# Reshaping a minibinder for a family 25 carbohydrate-binding protein

The surface this binder covers combines a short helical stretch bearing leucines, strands that display a tryptophan, and loops rich in asparagine and histidine. It belongs to a carbohydrate-binding family 25 protein from Syntrophomonadaceae, and the sequence shown may be a single domain of it.

Target sequence: MASEIRMQGGVVASPYPVNTGENLKIIYNGLLAQSGADRVFLHMGYGPSTHWASIHDQEMMRTDRGFETTLKVERPDRINFCFKDSANNWDNNNGMNWSV

Starting binder, a helical miniprotein of 94 residues: QKLSKEERIEILRERLLELAREAAKAIRKNKKAGLAQIFFQNSFIQLVQDPSLLEEFLDKYSEKDLKKFYKKFVSKKLAKKIIDVYKELKKVAQ

The predicted pose of the binder on its target:
């Protein structure tokens, strides 16, 4: 049965836990959204929090819950992520980022 | 045993990232810091966090600018630690 995780800083991820091969939805309504960003990008990578691998950016869609996107989980590693706006401002959870 | 240049860079980068995360917590609690300071610190962390961006990191920041920022918004002890590690990283990297 799928469930979600609500994380500090305005982030919800589902399903939690997520398995390799599944689609992971991320909802973001944190600092960048509250600061009026018109475009928000998910910045994500796999592996240890101190050394992200396979980093990629993915633009999120504005919705009534903030910004949303879905990604396919392609590796069995921890997924680390944070957010960037079109002006290159970052929300990285005060440097801790988020992980699932 | 002897550390390679690459190993020394990695150790210094990880130390700097650790200190930068401490600074982020301090900046959030600093009444004089606003969104611009939070975003400055977030960008610093992002460039330190990714080893492939080391050149961009070293080009983007200067010792002078980092001193001005950190001495104003974090403790003197933390600012010194950050600056000392930054200087050593820059020296080792080139």
């Amino acid at each position: 049965m799928a469930s979600e995780i609500r994380m500090q800083g305005g982030v919800v991820a589902s399903p939690y836990p997520v398995n390799t091969g599944e689609n992971l939805k991320i909802i973001y309504n944190g600092l960048l959204a509250q600061s009026g960003a018109d475009r928000v990008f998910l910045h994500m990578g796999y592996g240890p929090s101190t050394h992200w691998a396979s980093i990629h950016d993915q633009e999120m869609m504005r919705t009534d819950r903030g910004f949303e996107t879905t990604l396919k989980v392609e590796r069995p590693d921890r997924i680390n992520f944070c957010f960037k706006d079109s002006a290159n401002n970052w929300d990285n959870n005060n440097g801790m980022n988020w992980s699932v | 045993q002897k550390l390679s240049k690459e190993e020394r860079i990695e150790i210094l980068r990880e130390r700097l990232l650790e200190l930068a995360r401490e600074a982020a917590k301090a900046i959030r609690k600093n009444k004089k810091a606003g969104l611009a300071q939070i975003f400055f610190q977030n960008s610093f962390i992002q460039l330190v966090q990714d080893p492939s961006l080391l050149e961009e990191f070293l080009d983007k920041y200067s010792e002078k600018d980092l001193k001005k920022f950190y001495k104003k918004f974090v403790s003197k002890k933390l600012a010194k630690k950050i600056i000392d590690v930054y200087k050593e990283l820059k020296k080792v990297a080139q």

All structures and binding outcomes here are computed predictions, not laboratory measurements. Each variant is made from the running best, initially the starting binder, and compared with it. Substitutions are always in the binder, and target residues are identified as the target's.

## Arg13 to His and Gln46 to Glu

Q: What happens with His for Arg13 in the first helix and Glu for Gln46 in the second?

A: The variant is predicted to bind more weakly, and its placement is uncertain. Arg13 only grazes target Thr50 and His51, whereas Gln46 rests on target Trp90 and hydrogen-bonds to target Asn92. Glutamate adds charge and cannot donate a hydrogen bond, which may matter, though either substitution could be responsible.

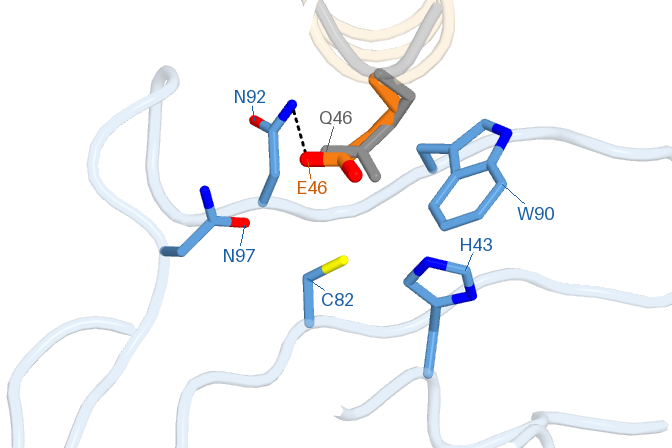
Gln46 to Glu near target Trp90, Asn92 and Asn97, with the old side chain gray, the new one orange and target residues blue. Here and below, any dashes link polar atoms that lie close in one sampled model; the text follows the consensus of the predictions, so the two can differ.

## Leu17 to Arg and Asn42 to Pro

Q: How does Arg at 17 in the first helix fare with Pro at 42 in the second?

A: Predicted binding is weaker, with no reliable pose. Leu17 has no lasting target contact, but Asn42 lies against target Trp90 and Asn92, hydrogen-bonding to the backbone of the former and, through its own backbone, to the latter. Proline lacks the side-chain amide and tends to distort helices, making it the likelier cause.

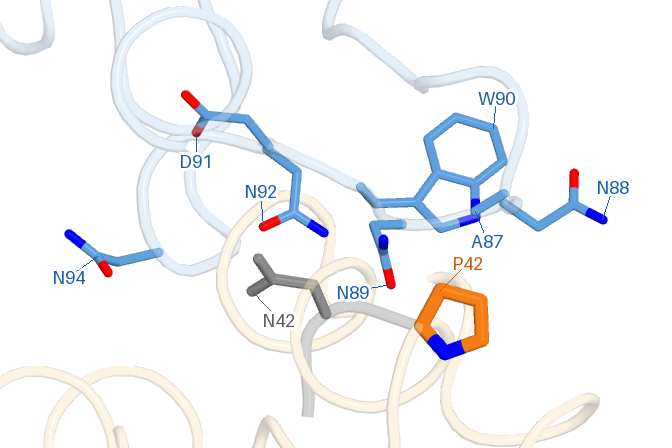
Asn42 to Pro, laid onto the earlier pose, near target Trp90, Asp91 and Asn92.

## Glu14 to Ser and Ala24 to Glu

Q: What if the first helix takes Ser at 14 and Glu at 24?

A: This pair is predicted to bind more weakly, and the model cannot settle on a pose. Glu14 makes no regular contact, while Ala24 sits against target Asn94. A long, charged side chain may not fit where a methyl group does.

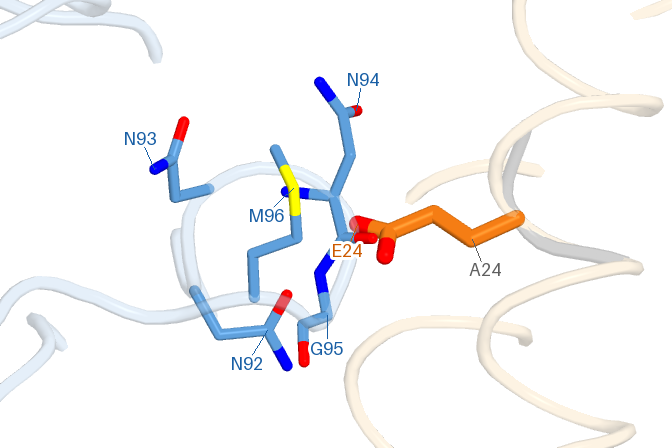
Ala24 to Glu, laid onto the earlier pose, near target Asn93, Asn94 and Gly95.

## Arg28 to Tyr

Q: What does Tyr in place of Arg28, late in the first helix, do?

A: The variant is predicted to bind about as tightly, and the running best stays. Arg28 touches and hydrogen-bonds to target Asn94. The tyrosine variant has no trustworthy pose, so whether its ring or hydroxyl takes over that role is unknown.

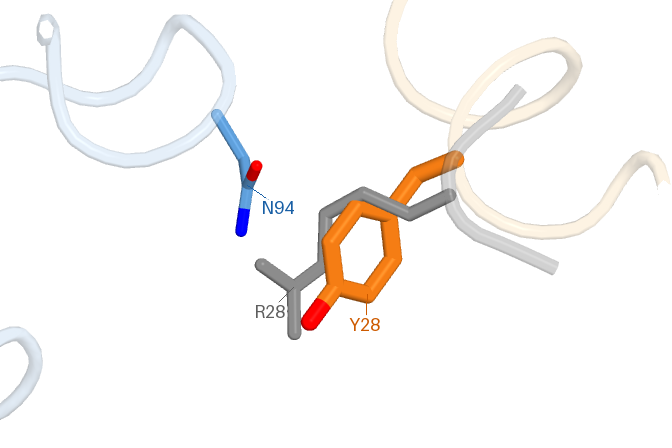
Arg28 to Tyr beside target Asn94.

## Arg28 to Lys and Phe39 to Met

Q: How about Lys at 28 with Met at 39, in the second helix?

A: Weaker binding is predicted, and the pose is doubtful. Lysine keeps the charge of Arg28 but has less reach toward target Asn94. The ring of Phe39 covers target Leu31, Leu32 and Asn89, and flexible methionine may fill that space less well. The effects cannot be separated.

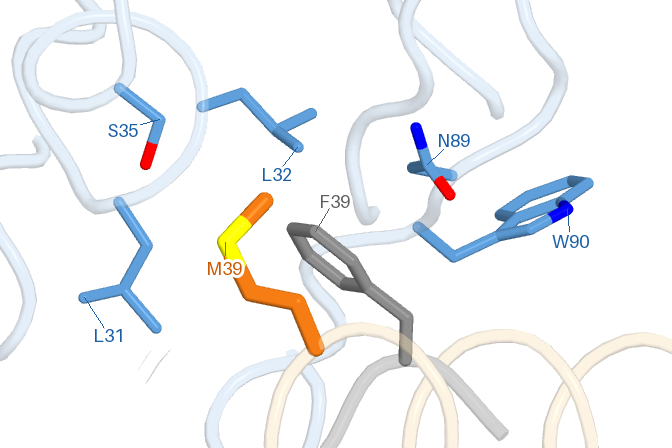
Phe39 to Met near target Leu31, Leu32 and Asn89.

## Ala20 to Lys and Pro51 to Asp

Q: What follows from Lys at 20 in the first helix and Asp at 51 in a loop?

A: The variant is predicted to bind more weakly and cannot be placed reliably. Ala20 has no persistent contact, while Pro51 leans on target His51. Aspartate may loosen the binder's loop and lose that nonpolar contact, although the bulkier lysine could also interfere.

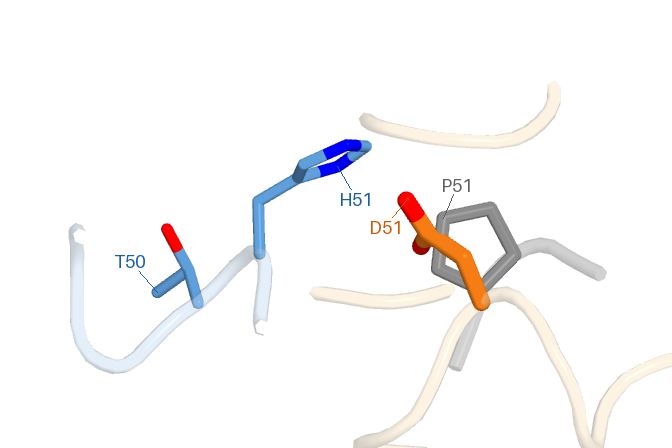
Pro51 to Asp near target Thr50 and His51.

## Gly34 to Thr and Ile45 to Asn

Q: What comes of Thr at 34, in the loop before the second helix, and Asn at 45 within that helix?

A: The variant is predicted to bind more tightly and becomes the running best. Position 34 makes no sustained contact either way. Ile45 lies against target Gly95, whereas Asn45 only brushes target Asn92 and Gly95.

Elsewhere, binder Leu53 meets target Trp90, binder Glu56 meets target Asn88, and binder Lys60 hydrogen-bonds to the backbone of target Ala87. Binder Arg21 loses its bond to the backbone of target Gly95. A small amide may suit this polar loop and let the binder resettle, but neither substitution is tested alone.

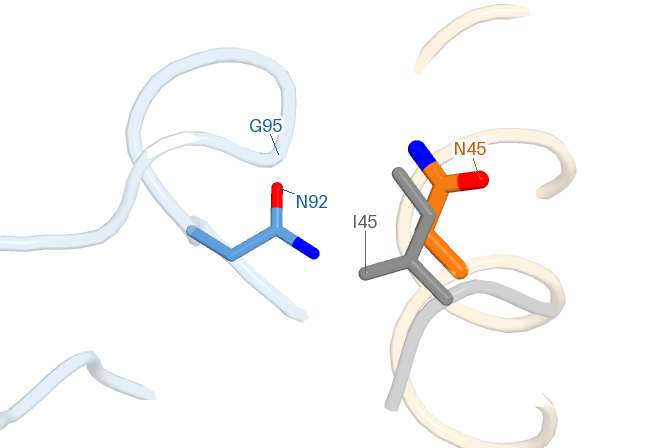
Ile45 to Asn near target Asn92 and Gly95.

## Arg28 to Gln and Leu35 to Lys

Q: How does Gln at 28 do alongside Lys at 35, at the start of the second helix?

A: Predicted binding is far weaker, with no dependable pose. In the running best, Arg28 only skims target Asn94, while Leu35 rests against target Leu31. Putting a charge into that leucine pairing seems the more likely problem.

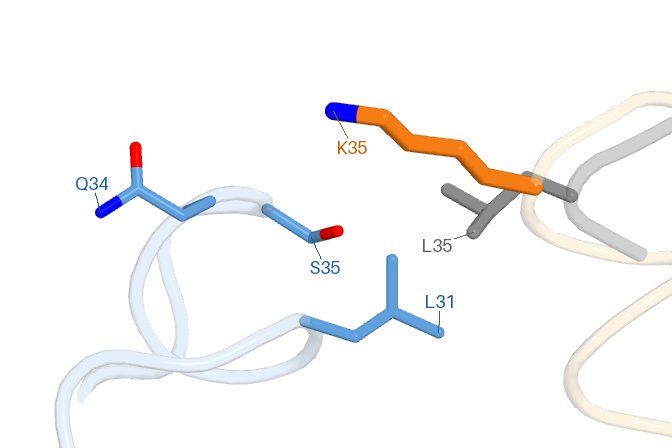
Leu35 to Lys near target Leu31, Gln34 and Ser35.

## Leu53 to Gly

Q: What happens when Leu53, in the third helix, becomes Gly?

A: Tighter binding is predicted, and this variant is the new running best. The leucine's contact with target Trp90 disappears, as do those of binder Glu56 with target Asn88 and binder Lys60 with target Ala87 and Asn89. In exchange, binder Arg21 again lies against target Gly95 and bonds to its backbone, and binder Gln49 meets target Trp52.

Removing the side chain may let the first two helices seat better. A contact in a model is not necessarily a helpful one.

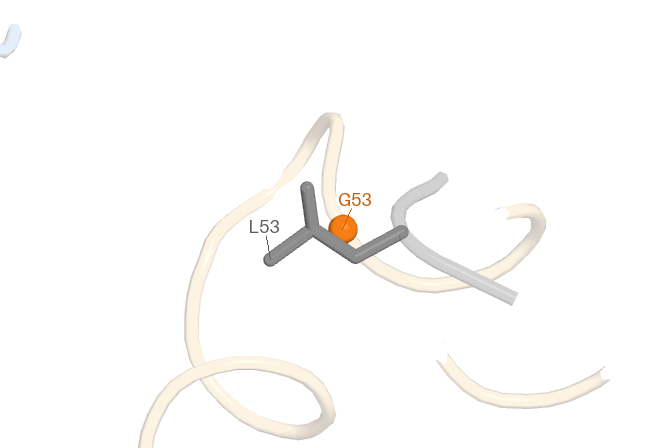
Leu53 to Gly, with the old binder laid onto the new pose and no target residue near enough to draw.

## Arg28 to Tyr and Phe39 to Asn

Q: What if Tyr at 28 is combined with Asn at 39?

A: The variant is predicted to bind much more weakly, and its pose is unresolved. Arg28 here hydrogen-bonds to target Asn94, and Phe39 spans target Leu31, Leu32 and Asn89. Tyr28 alone made little difference in the starting binder, so suspicion falls on Asn39, small and polar beside those leucines.

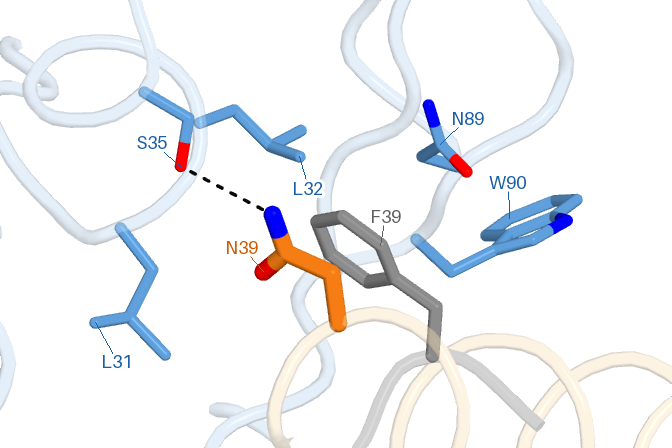
Phe39 to Asn near target Leu31, Leu32 and Asn89.

## Ala20 to Gly and Arg28 to Gln

Q: How does the first helix fare with Gly at 20 and Gln at 28?

A: This variant is predicted to bind more tightly, so both substitutions join the running best. Position 20 has no regular contact before or after, and Gln28 hydrogen-bonds to target Asn94 as arginine did. That bond evidently needs no positive charge, but the contacts do not explain the gain or assign it to either change.

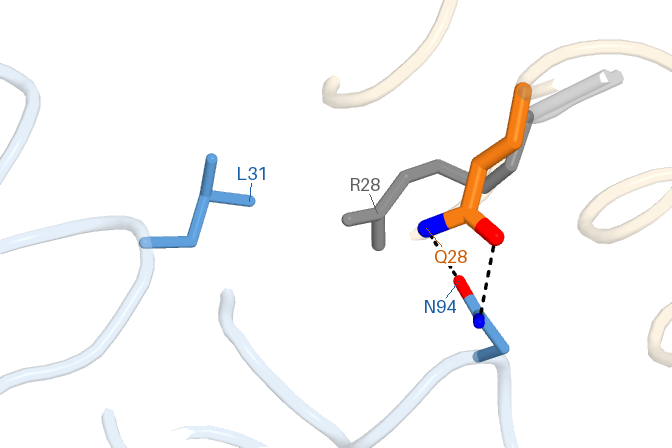
Arg28 to Gln, with target Leu31 and Asn94.

## Phe39 to Leu and Asn42 to Leu

Q: What do leucines at both 39 and 42 do?

A: They are predicted to weaken binding greatly, leaving no credible pose. Leu39 stays hydrophobic but offers less surface than phenylalanine to target Leu31, Leu32 and Asn89. Leu42 resembles asparagine in size, yet its side chain cannot hydrogen-bond to the backbone of target Trp90. Either loss could matter.

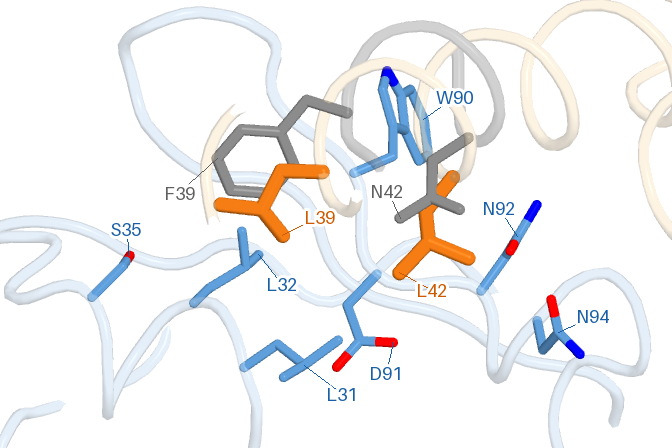
Asn42 to Leu and Phe39 to Leu near target Leu31, Leu32, Trp90 and Asn92.

## Ile11 to Leu and Leu35 to Lys

Q: What about Leu at 11, early in the first helix, with Lys at 35?

A: Far weaker binding is predicted. Position 11 has no lasting target contact in either form. Lys35 gives up the leucine's contact with target Leu31 and merely grazes target Gln34 and Ser35, while binder Pro51 loses touch with target Ile55. The loss of nonpolar packing is a plausible cause.

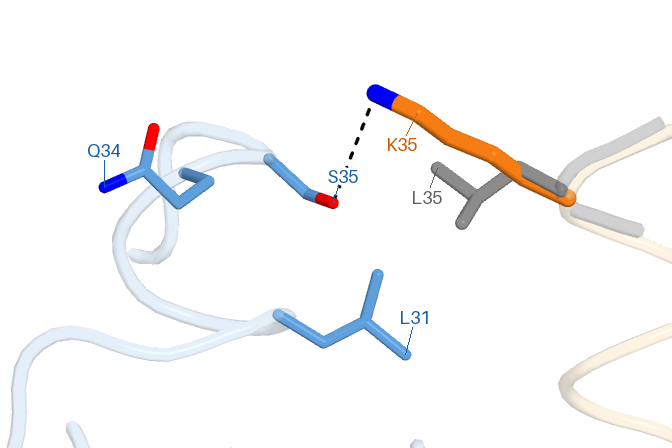
Leu35 to Lys, with target Leu31, Gln34 and Ser35.

## Ile38 to Leu and Gln46 to Gly

Q: How does the second helix respond to Leu at 38 and Gly at 46?

A: The variant is predicted to bind much more weakly, with its position left uncertain. Ile38 has only a glancing contact with target Leu31. Glycine removes the side chain that covers target Trp90 and bonds to target Asn92, and may destabilize the helix, so it is the stronger suspect.

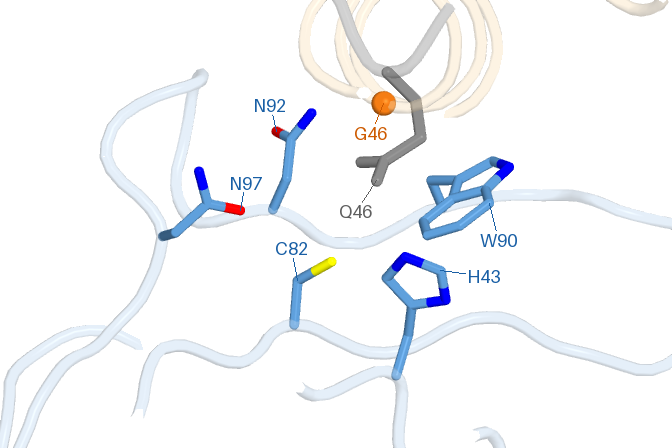
Gln46 to Gly near target Trp90, Asn92 and Asn97.

## Ala24 to Ser and Leu35 to Ser

Q: What happens with serines at 24 and 35?

A: Binding is predicted to be far weaker, and no clear pose emerges. Ser24 adds a hydroxyl where alanine fits against target Asn94. Ser35 is short and polar, and probably cannot cover target Leu31 as leucine does. Their shares of the loss are unknown.

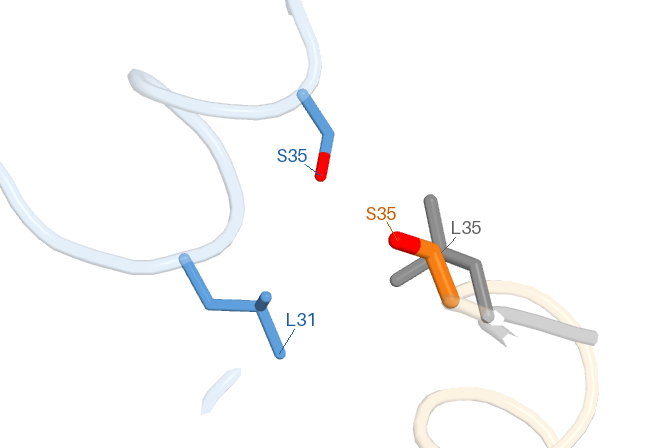
Leu35 to Ser near target Leu31 and Ser35.

## Leu35 to Gln and Asn45 to Tyr

Q: What if Gln goes in at 35 and Tyr at 45?

A: The model predicts much weaker binding and gives no firm placement. Glutamine offers a polar amide where leucine meets target Leu31. Asn45 lightly touches target Asn92, Asn94 and Gly95, and a large ring might crowd that loop.

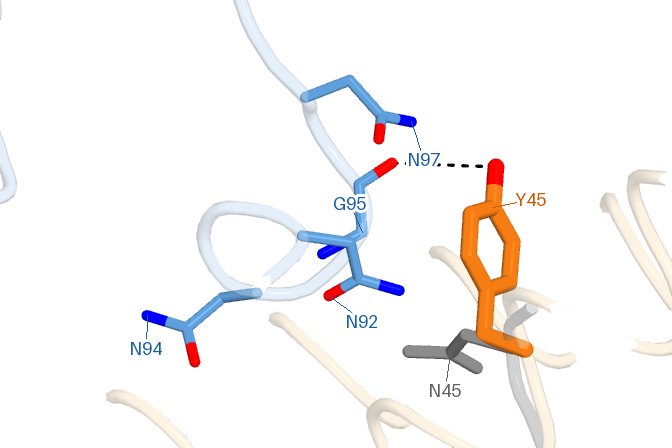
Asn45 to Tyr near target Asn92, Asn94 and Gly95.

## Ala24 to Gly and Asn42 to Arg

Q: How do Gly at 24 and Arg at 42 fare together?

A: The pair is predicted to bind far more weakly, without a convincing pose. Glycine removes the methyl group that meets target Asn94. Arginine can donate hydrogen bonds, but is probably too long to reproduce the close fit of Asn42 against target Trp90 and Asn92.

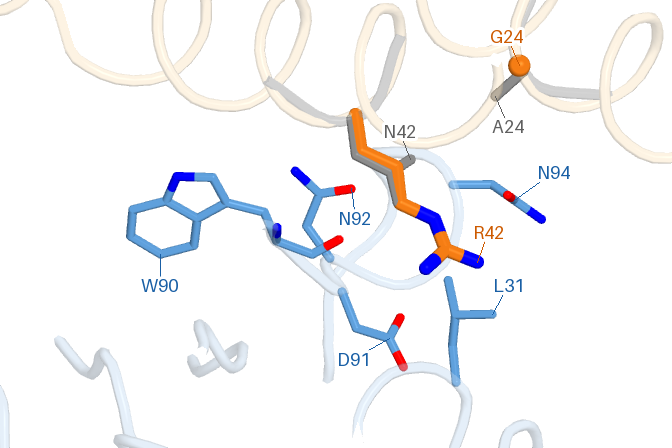
Asn42 to Arg and Ala24 to Gly, laid onto the earlier pose, near target Trp90, Asn92 and Asn94.

## Thr34 to Leu and Pro51 to Ser

Q: What results from two loop substitutions, Leu at 34 and Ser at 51?

A: Predicted binding becomes much weaker. Neither residue at 34 keeps a target contact. Pro51 rests on target Ile55, whereas Ser51 just skims target His51. Proline's rigidity and nonpolar ring may both help here, although Leu34 could act indirectly through the binder's shape.

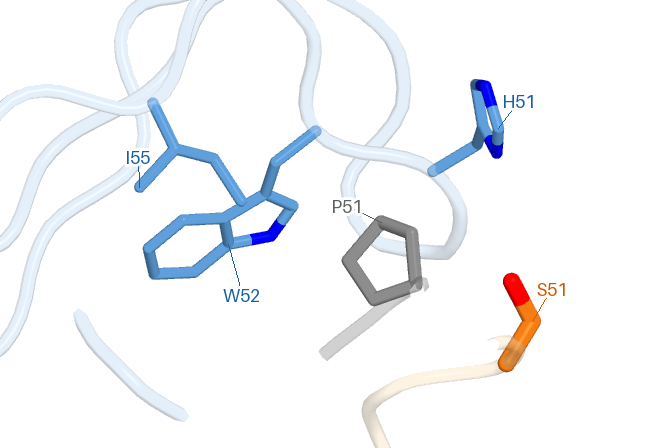
Pro51 to Ser near target His51, Trp52 and Ile55.

## Leu35 to Lys

Q: What does Lys at 35 do on its own?

A: It is predicted to bind far more weakly. The lysine forms a hydrogen bond to target Ser35 but abandons the contact with target Leu31. This substitution alone is enough for a large loss, suggesting that an exposed hydrogen bond cannot make up for leucine packing here.

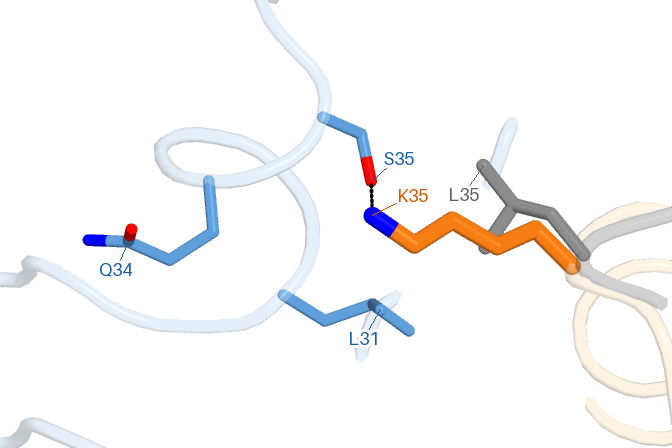
Leu35 to Lys beside target Leu31, Gln34 and Ser35.

## The resulting design

The overall best carries Ala20 to Gly, Arg28 to Gln, Gly34 to Thr, Ile45 to Asn and Leu53 to Gly. It is predicted to bind far more tightly than the starting binder, and its interface is modelled with confidence.

Final sequence: QKLSKEERIEILRERLLELGREAAKAIQKNKKATLAQIFFQNSFNQLVQDPSGLEEFLDKYSEKDLKKFYKKFVSKKLAKKIIDVYKELKKVAQ

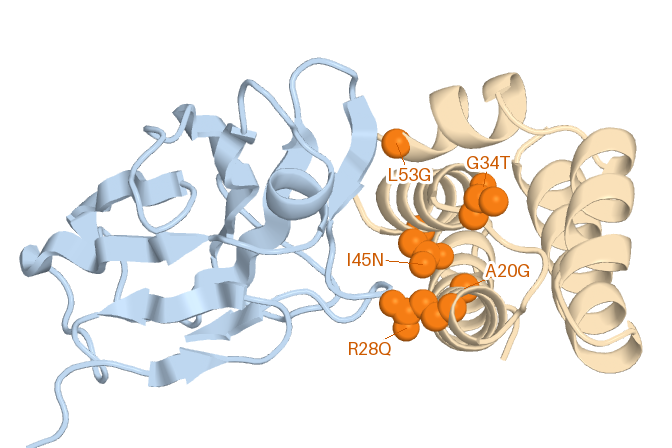
The final complex, with the target pale blue, the binder pale orange and side chains that differ from the start as orange spheres.

## What this target wants from a binder

The predictions favor hydrophobic cover for the target's helical patch: binder Leu35 against target Leu31, and binder Phe39 across target Leu31, Leu32 and Asn89. Around target Trp90 and Asn92, they favor neutral amides that both pack and hydrogen-bond, namely binder Asn42 and Gln46.

Along the target's asparagine-rich loop, the favored binder has a small Ala24 and a hydrogen-bonding Gln28 at target Asn94, Arg21 reaching the backbone of target Gly95, and a compact, polar Asn45. At the other edge, binder Pro51 rests on target Ile55. Binder Gln49 contacts target Trp52 and Asn97, and binder Asp50 bonds to target His43, though these two positions, like 21, are never varied.

The predictions argue against polar or charged residues at binder position 35, and favor glycine over leucine at 53. They also discourage replacing binder Ala24, Phe39, Asn42, Gln46 or Pro51, but less certainly, since those positions are changed only in paired substitutions.